# Minibinder mutations against uroporphyrinogen-III synthase

The target was uroporphyrinogen-III synthase from Gammaproteobacteria.

Target sequence: MRILNPRPARQAAALTQTLRDAGHAVIELPLLAVEPLALSTQARAQIMALDRYDGVVFVSANAARYAVSAITDYWPQWPQPLPCVAVGQATAAVLEAEGLQVHIAAQEDSEGMLALAVLQQVAGQRWLVCRGEDGRELLPTTLRARGATVDTLALYRRFLPDAARGAWASCYPRPDAVILSSAMMWQNWQQIAGTEATQPWLITVSERLADRVRDAGAERVLCAGGAQPAHWLAAVQALAGE

Starting binder: SEEERRAELQRRLDELMAERLRRIAAAKAGPNTPEAYAEMYAASKPLRQEYYDVIDLLSGGADDE

In silico complex, binder last:
Amino acid sequence: MRILNPRPARQAAALTQTLRDAGHAVIELPLLAVEPLALSTQARAQIMALDRYDGVVFVSANAARYAVSAITDYWPQWPQPLPCVAVGQATAAVLEAEGLQVHIAAQEDSEGMLALAVLQQVAGQRWLVCRGEDGRELLPTTLRARGATVDTLALYRRFLPDAARGAWASCYPRPDAVILSSAMMWQNWQQIAGTEATQPWLITVSERLADRVRDAGAERVLCAGGAQPAHWLAAVQALAGE
Amino acid sequence: SEEERRAELQRRLDELMAERLRRIAAAKAGPNTPEAYAEMYAASKPLRQEYYDVIDLLSGGADDE
Repeated sequence: MRILNPRPARQAAALTQTLRDAGHAVIELPLLAVEPLALSTQARAQIMALDRYDGVVFVSANAARYAVSAITDYWPQWPQPLPCVAVGQATAAVLEAEGLQVHIAAQEDSEGMLALAVLQQVAGQRWLVCRGEDGRELLPTTLRARGATVDTLALYRRFLPDAARGAWASCYPRPDAVILSSAMMWQNWQQIAGTEATQPWLITVSERLADRVRDAGAERVLCAGGAQPAHWLAAVQALAGE
Repeated sequence: SEEERRAELQRRLDELMAERLRRIAAAKAGPNTPEAYAEMYAASKPLRQEYYDVIDLLSGGADDE
């Protein structure tokens, strides 16, 4: 089959190689890119005052990586104590390599983080939330409702690469299937493919994304059930056998 | 096998973590100065990049919240 791999260029190689080793043609066409944001005066002030926070929340591995880079420019030694909350294992691993102790959500989402004991009684506390420019407001909103002062630190943005439209315009023959690993990737695919967006098979990372894709009128939808190369390969092989 | 591939990646992650923490401990036990930590950070850039690459391979490139 011809598979469009829309992963960011830095993260595409493993999936591409897995699918090519199985005999599939792979088109690498990034539909999502990530770049660091320049630190505003306010962001620098928040980092310089890091020892005044009761804790820090990291909502993604990218948030943690960019936070480590920015903070270590101002704090050669991390302030102690510094309670850290990570959305999941990948995010926690970034922070643990800095020698930090990390509270890790059991469910890797905002709801899972909000269930952690360290975030229950936060009235009168100050918390810093390290995140992308865009994201869910549930976490900061709920912590404020629990009585915390919450500052947000936007460290990176996610966007549709400028080259994507031209790359799609030149992409012939068209792919048989498109990999969709996030809601933003689905949105960006629709932006470049327009009325063609539902013609290929749409292989989704989750049933939640599959439902969103079906609600938009797509009939050729298959849930891979995970983000590992093996999950994507199993879905592609199921389609190829038909 | 995928299980074997993940086990190998996990072992490599643990090795990189241990080396990173060992370098932090050495900076703390030695001069323990801002300059010593800055030098350790500069010398550790390739190690940190490899560590992040292994995280990405294990996670499948996890999404933002």

All structures and binding outcomes here were computed, and none came from measurement.

## Round 1: Tyr37 to Glu and Asp64 to Glu

Modeling Tyr37 to Glu with Asp64 to Glu suggested far poorer binding. Tyr37, in the binder's second helix, had rested against target Pro76 and Gln77. Asp64, in its tail, had hydrogen-bonded to target Ser60 and Tyr156 and formed a salt bridge with Arg158. The variant could not be placed reliably, and neither mutation could be blamed alone.

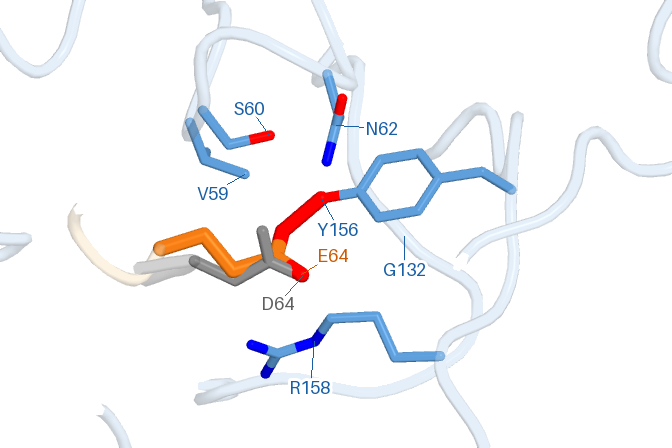
Asp64 to Glu near target Ser60, Tyr156 and Arg158, with the old side chain gray, the new one orange and target residues blue. Each close-up shows one of several predicted models, with close polar atoms joined by dashes; some don't hold up in repeat predictions, and the text doesn't count them.

## Round 2: Tyr51 to Phe and Leu57 to Phe

Within the binder, changing Tyr51 to Phe and Leu57 to Phe sharply decreased predicted affinity. On the second helix, Tyr51 had lain against target Ala93 and Ala97 and hydrogen-bonded to the Ala93 backbone, while Leu57 only grazed target Ala14 and Gln228. Phenylalanine lacks the hydroxyl for that bond, but with paired mutations and no dependable structure, the cause stayed open.

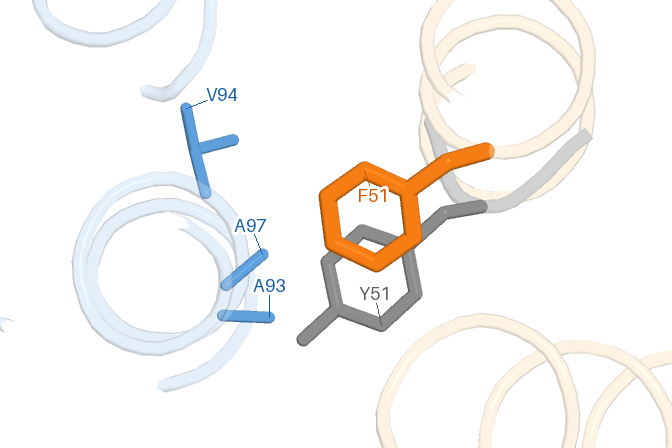
Tyr51 to Phe beside target Ala93, Val94 and Ala97.

## Round 3: Asp56 to Tyr

What Asp56 to Tyr did to predicted binding was weaken it greatly. The aspartate, late in the second helix, had formed a salt bridge with target Arg65. No convincing complex emerged, plausibly because a bulky neutral ring could not replace that charge pairing.

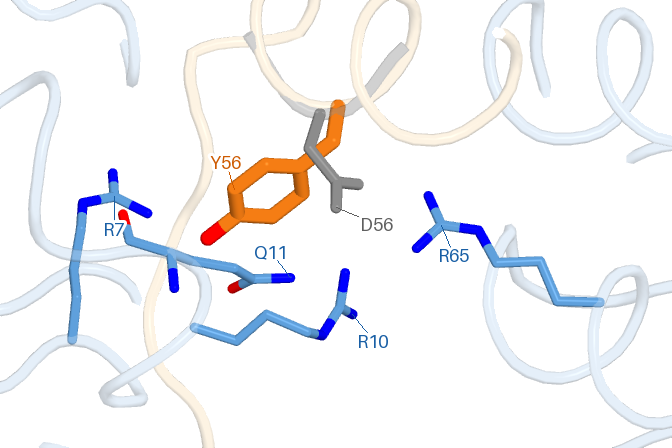
Asp56 to Tyr, laid onto the earlier design's pose, near target Arg10, Gln11 and Arg65.

## Round 4: Tyr52 to Leu

When Tyr52 to Leu was modeled, the complex was strongly destabilized. This second-helix tyrosine had leaned on target Arg65 and Val94. A broad ring can cover both an arginine and a nonpolar neighbor, which leucine may have failed to do, although the variant's placement was too uncertain to tell. The starting design remained the current lead.

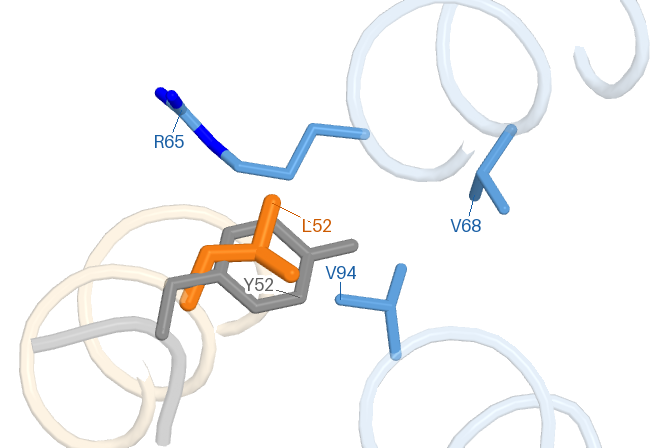
Tyr52 to Leu beside target Arg65, Val68 and Val94.

## Round 5: Tyr51 to Leu

Modeling Tyr51 to Leu suggested far better binding, and this variant became the current lead. Leucine kept the contact with target Ala97 but gave up both the packing and the hydrogen bond at Ala93. Elsewhere, binder Tyr41 gained contact with target Val68. These changes did not readily explain so large a gain.

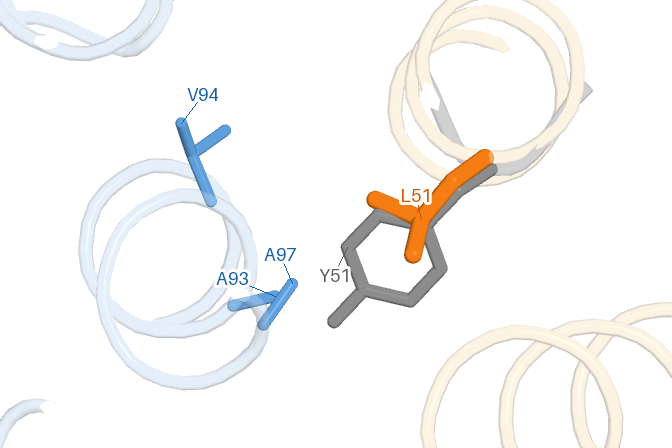
Tyr51 to Leu beside target Ala93, Val94 and Ala97.

## Round 6: Leu51 to Met

The Leu51 to Met change greatly decreased the binder's predicted affinity, so leucine stayed. Methionine still touched target Ala97. Binder Leu21 and Pro34 gained contacts with target Ala97 and Pro76, respectively, while binder Tyr41 left target Val68. Methionine's flexibility may have carried a cost, but the contacts gave no clear answer.

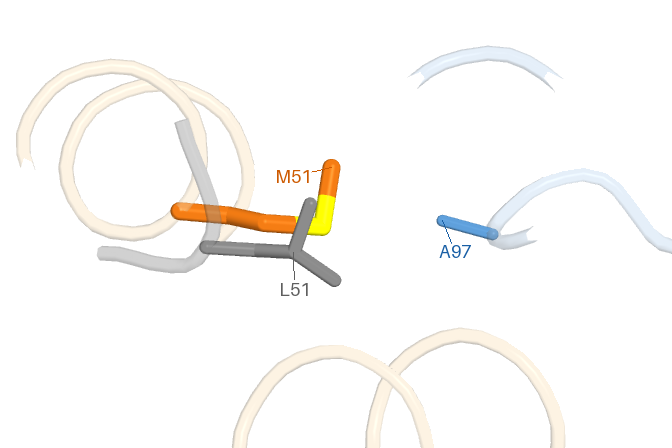
Leu51 to Met beside target Ala97.

## Round 7: Met17 to Arg

The computed effect of Met17 to Arg was to strengthen binding, and it joined the current lead. In the first helix, methionine had touched target Ala93, Glu96 and Ala97, and arginine kept the latter two. Its positive charge may have suited Glu96, though no salt bridge appeared. Binder Pro34 met target Pro76, and binder Tyr41 traded target Val68 for a hydrogen bond to the Pro76 backbone. Binder Glu65 also lost its like-charge proximity to target Glu111.

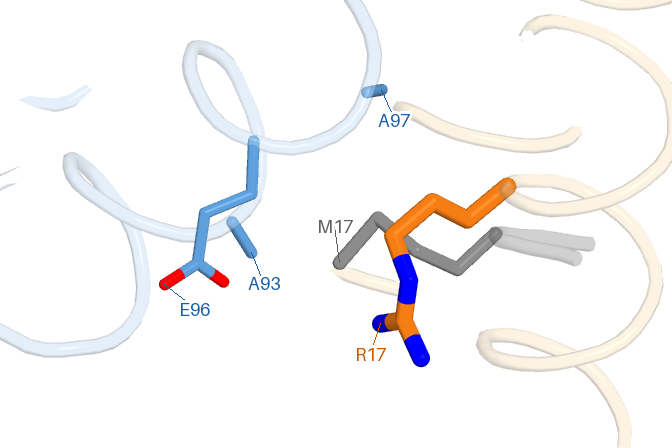
Met17 to Arg beside target Ala93, Glu96 and Ala97.

## Round 8: Asn32 to Thr

When Asn32 to Thr was modeled, the complex was destabilized, and the mutation was dropped. From the loop between the binder's helices, asparagine had hydrogen-bonded to target Gln77. Threonine found no lasting partner, perhaps for lack of reach. Binder Lys28 picked up target Gln77, but binder Pro34 and Tyr37 lost their packing against target Pro76 and Gln77, respectively.

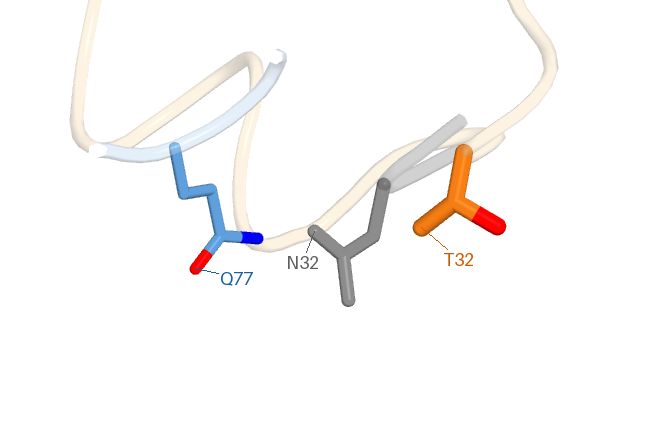
Asn32 to Thr near target Gln77.

## Round 9: Pro34 to Met and Asp56 to Trp

Modeling Pro34 to Met with Asp56 to Trp suggested poorer binding, and neither was kept. Early in the second helix, methionine touched target Pro76 as proline had. Tryptophan lay against target Gln11 and forfeited the Arg65 salt bridge, while binder Asp63 gained contacts with target Ala61, Gly88 and Ala90. Losing the charge pair would fit round 3, though the methionine could also have contributed.

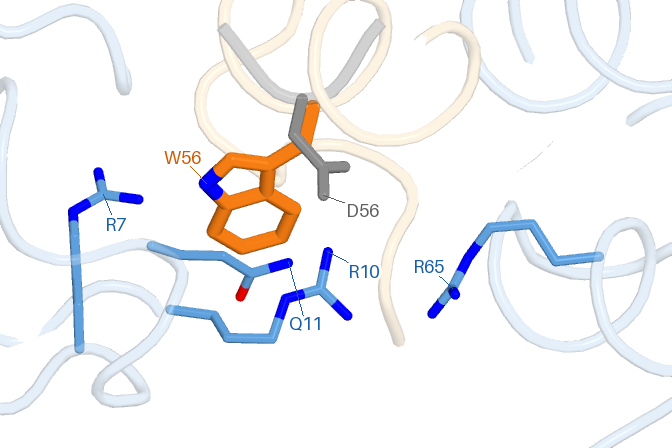
Asp56 to Trp near target Arg10, Gln11 and Arg65.

## Round 10: Tyr41 to Phe

Within the binder's second helix, Tyr41 to Phe decreased predicted affinity and was set aside. The ring still sat against target Thr72 and Pro76, but the hydrogen bond to the Pro76 backbone vanished, as did binder Pro34's contact with that proline. The hydroxyl probably helped anchor this end of the interface.

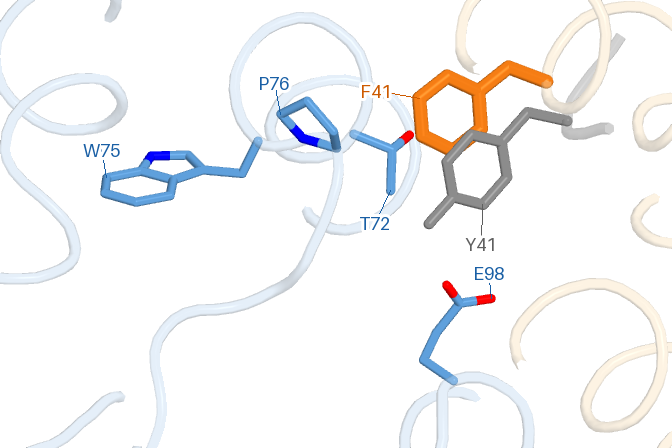
Tyr41 to Phe near target Thr72, Pro76 and Glu98.

## Round 11: Arg6 to Phe

What Arg6 to Phe did to predicted binding was leave it about the same, so the current lead stood. The first-helix arginine had hydrogen-bonded to target Gln228, which phenylalanine merely brushed. That bond apparently contributed little.

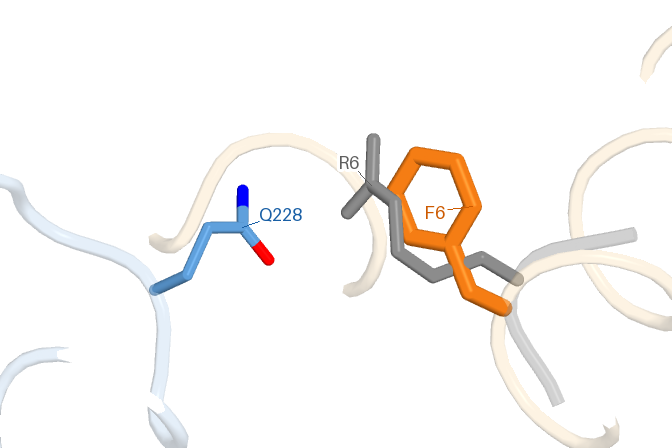
Arg6 to Phe near target Gln228.

## Round 12: Arg20 to Leu and Leu51 to Tyr

When Arg20 to Leu and Leu51 to Tyr were modeled together, the complex was stabilized, and both entered the current lead. In the first helix, Arg20 had touched target Ala97 and formed a salt bridge with Glu98, whereas Leu20 only skimmed Ala97. The restored Tyr51 regained its packing and backbone hydrogen bond at target Ala93, and binder Leu21 reached target Ala97.

Target Glu98 acquired a salt bridge with binder Arg48 and a hydrogen bond from binder Tyr41, which released the target's Pro76 backbone. Removing Arg20 may have freed the glutamate for these partners. Neither mutation could be credited alone, however, and leucine had outperformed tyrosine at position 51 in the starting design.

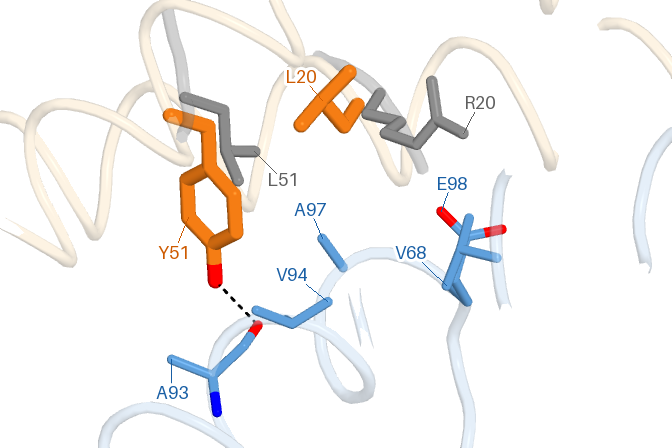
Arg20 to Leu and Leu51 to Tyr near target Ala93, Ala97 and Glu98.

## Round 13: Asp63 to Val and Asp64 to Trp

Modeling Asp63 to Val with Asp64 to Trp suggested essentially unchanged binding, and neither was adopted. In the tail, Asp63 had hardly reached target Ser60, while valine met target Ala61 and Ala90. Tryptophan exchanged the salt bridge to target Arg158 for contacts with Gln11, Ala61, Asn62 and Arg65, and its backbone hydrogen-bonded to Asn62. Binder Asp56 lost a hydrogen bond to target Gln11. Gains and losses may have canceled.

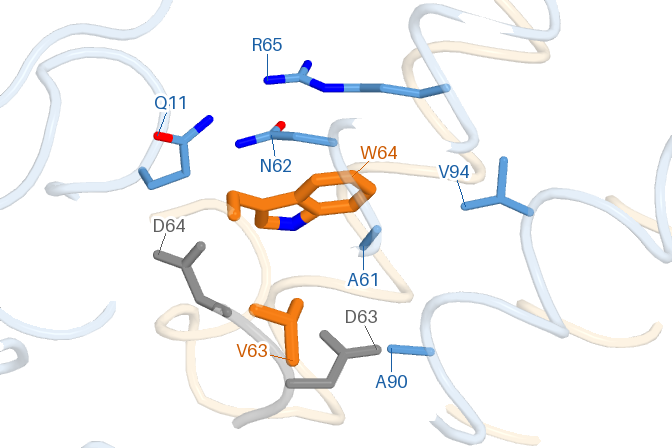
Asp63 to Val and Asp64 to Trp, with the old binder laid onto the new pose, near target Gln11, Ala61, Asn62, Arg65 and Ala90.

## Round 14: Arg48 to Lys

Within the second helix, Arg48 to Lys did not appreciably alter predicted affinity, and arginine stayed. Lysine preserved the salt bridge to target Glu98, suggesting that either positive side chain served. Binder Tyr41 switched its hydrogen bond from target Glu98 back to the Pro76 backbone.

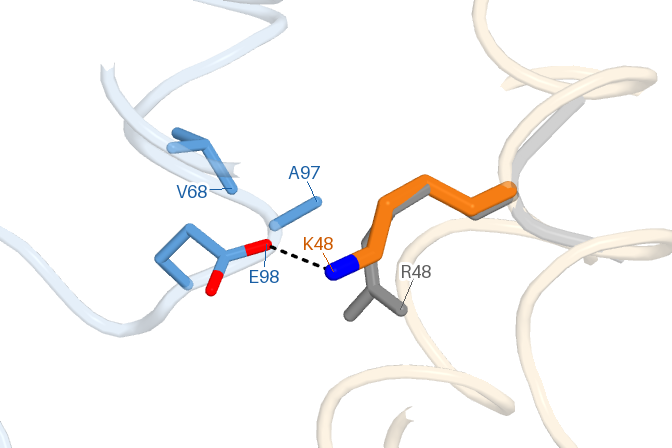
Arg48 to Lys near target Val68, Ala97 and Glu98.

## Round 15: Lys28 to Ala

Lys28 to Ala left predicted binding much as it was and was not carried forward. The first-helix lysine had only glancing contact with target Gln77, so there was probably little to lose. Alanine made no persistent contact, while binder Leu20 settled against target Ala97.

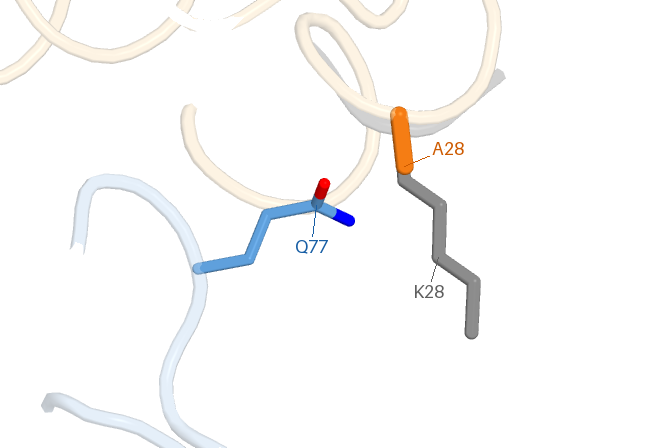
Lys28 to Ala near target Gln77.

## Round 16: Arg17 to Asn

When Arg17 to Asn was modeled, the complex was destabilized, so arginine was retained. Asparagine scarcely reached target Glu96 and Ala97, where arginine had lain. Binder Pro34 lost target Pro76, although binder Leu20 gained target Ala97 and binder Tyr41 hydrogen-bonded to target Trp78. Together with round 7, this suggested that position 17 benefited from both length and positive charge.

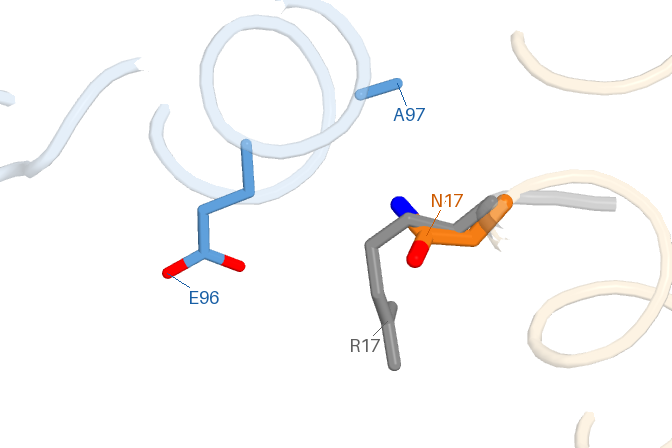
Arg17 to Asn beside target Glu96 and Ala97.

## Round 17: Arg5 to Ala

Modeling Arg5 to Ala suggested roughly unchanged binding, and the current lead stood. Early in the first helix, arginine had only grazed target Ala14, and alanine made no stable contact, as would be expected at the interface's edge.

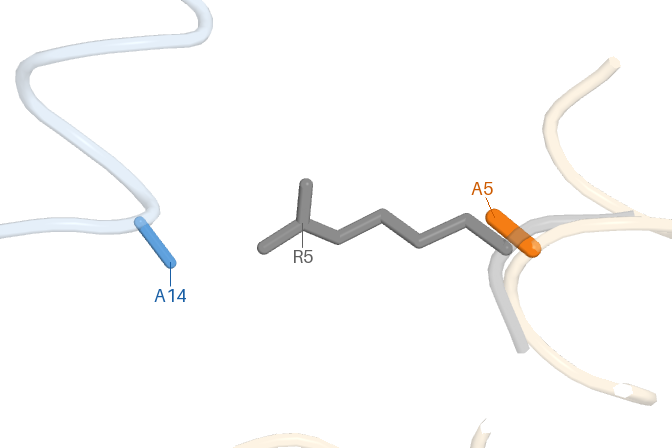
Arg5 to Ala near target Ala14.

## The final design: Met17 to Arg and Arg20 to Leu

The best design came from round 12: SEEERRAELQRRLDELRAELLRRIAAAKAGPNTPEAYAEMYAASKPLRQEYYDVIDLLSGGADDE

With position 51 back to tyrosine, it differed from the start only by Met17 to Arg and Arg20 to Leu. It was predicted to bind far better than the start, with a confidently modeled interface.

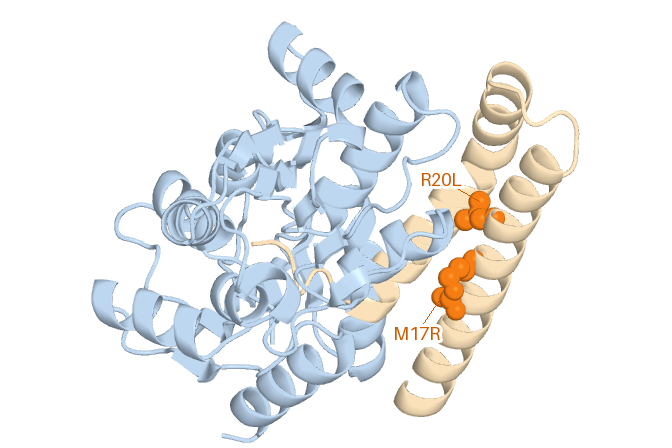
The final complex, with the target pale blue, the binder pale orange and side chains that differ from the start as orange spheres.

## What the predictions favored

The binder's second helix carried most of the modeled interface. The predictions favored an aromatic Tyr52 against target Arg65 and Val94, an acidic Asp56 paired with Arg65, and Tyr41 with its hydroxyl available to target Pro76 or Glu98. Binder Ile55, never varied, covered target Ala90, Ala93 and Val94. At binder position 51, leucine and tyrosine each featured in an improvement, whereas methionine fared poorly.

Near the target's acidic Glu96 and Glu98, the predictions favored a long, positive side chain at binder position 17 and accepted either arginine or lysine at 48. Position 20 needed no charge, at least alongside Tyr51. Binder positions 5, 6 and 28 tolerated the substitutions tried, as did 63 and 64 when changed together.

The mutations to avoid, by these predictions, were those that removed the binder's charge at 56, ring at 52 or hydroxyl at 41, shortened Arg17, or broke the hydrogen bond from Asn32 to target Gln77.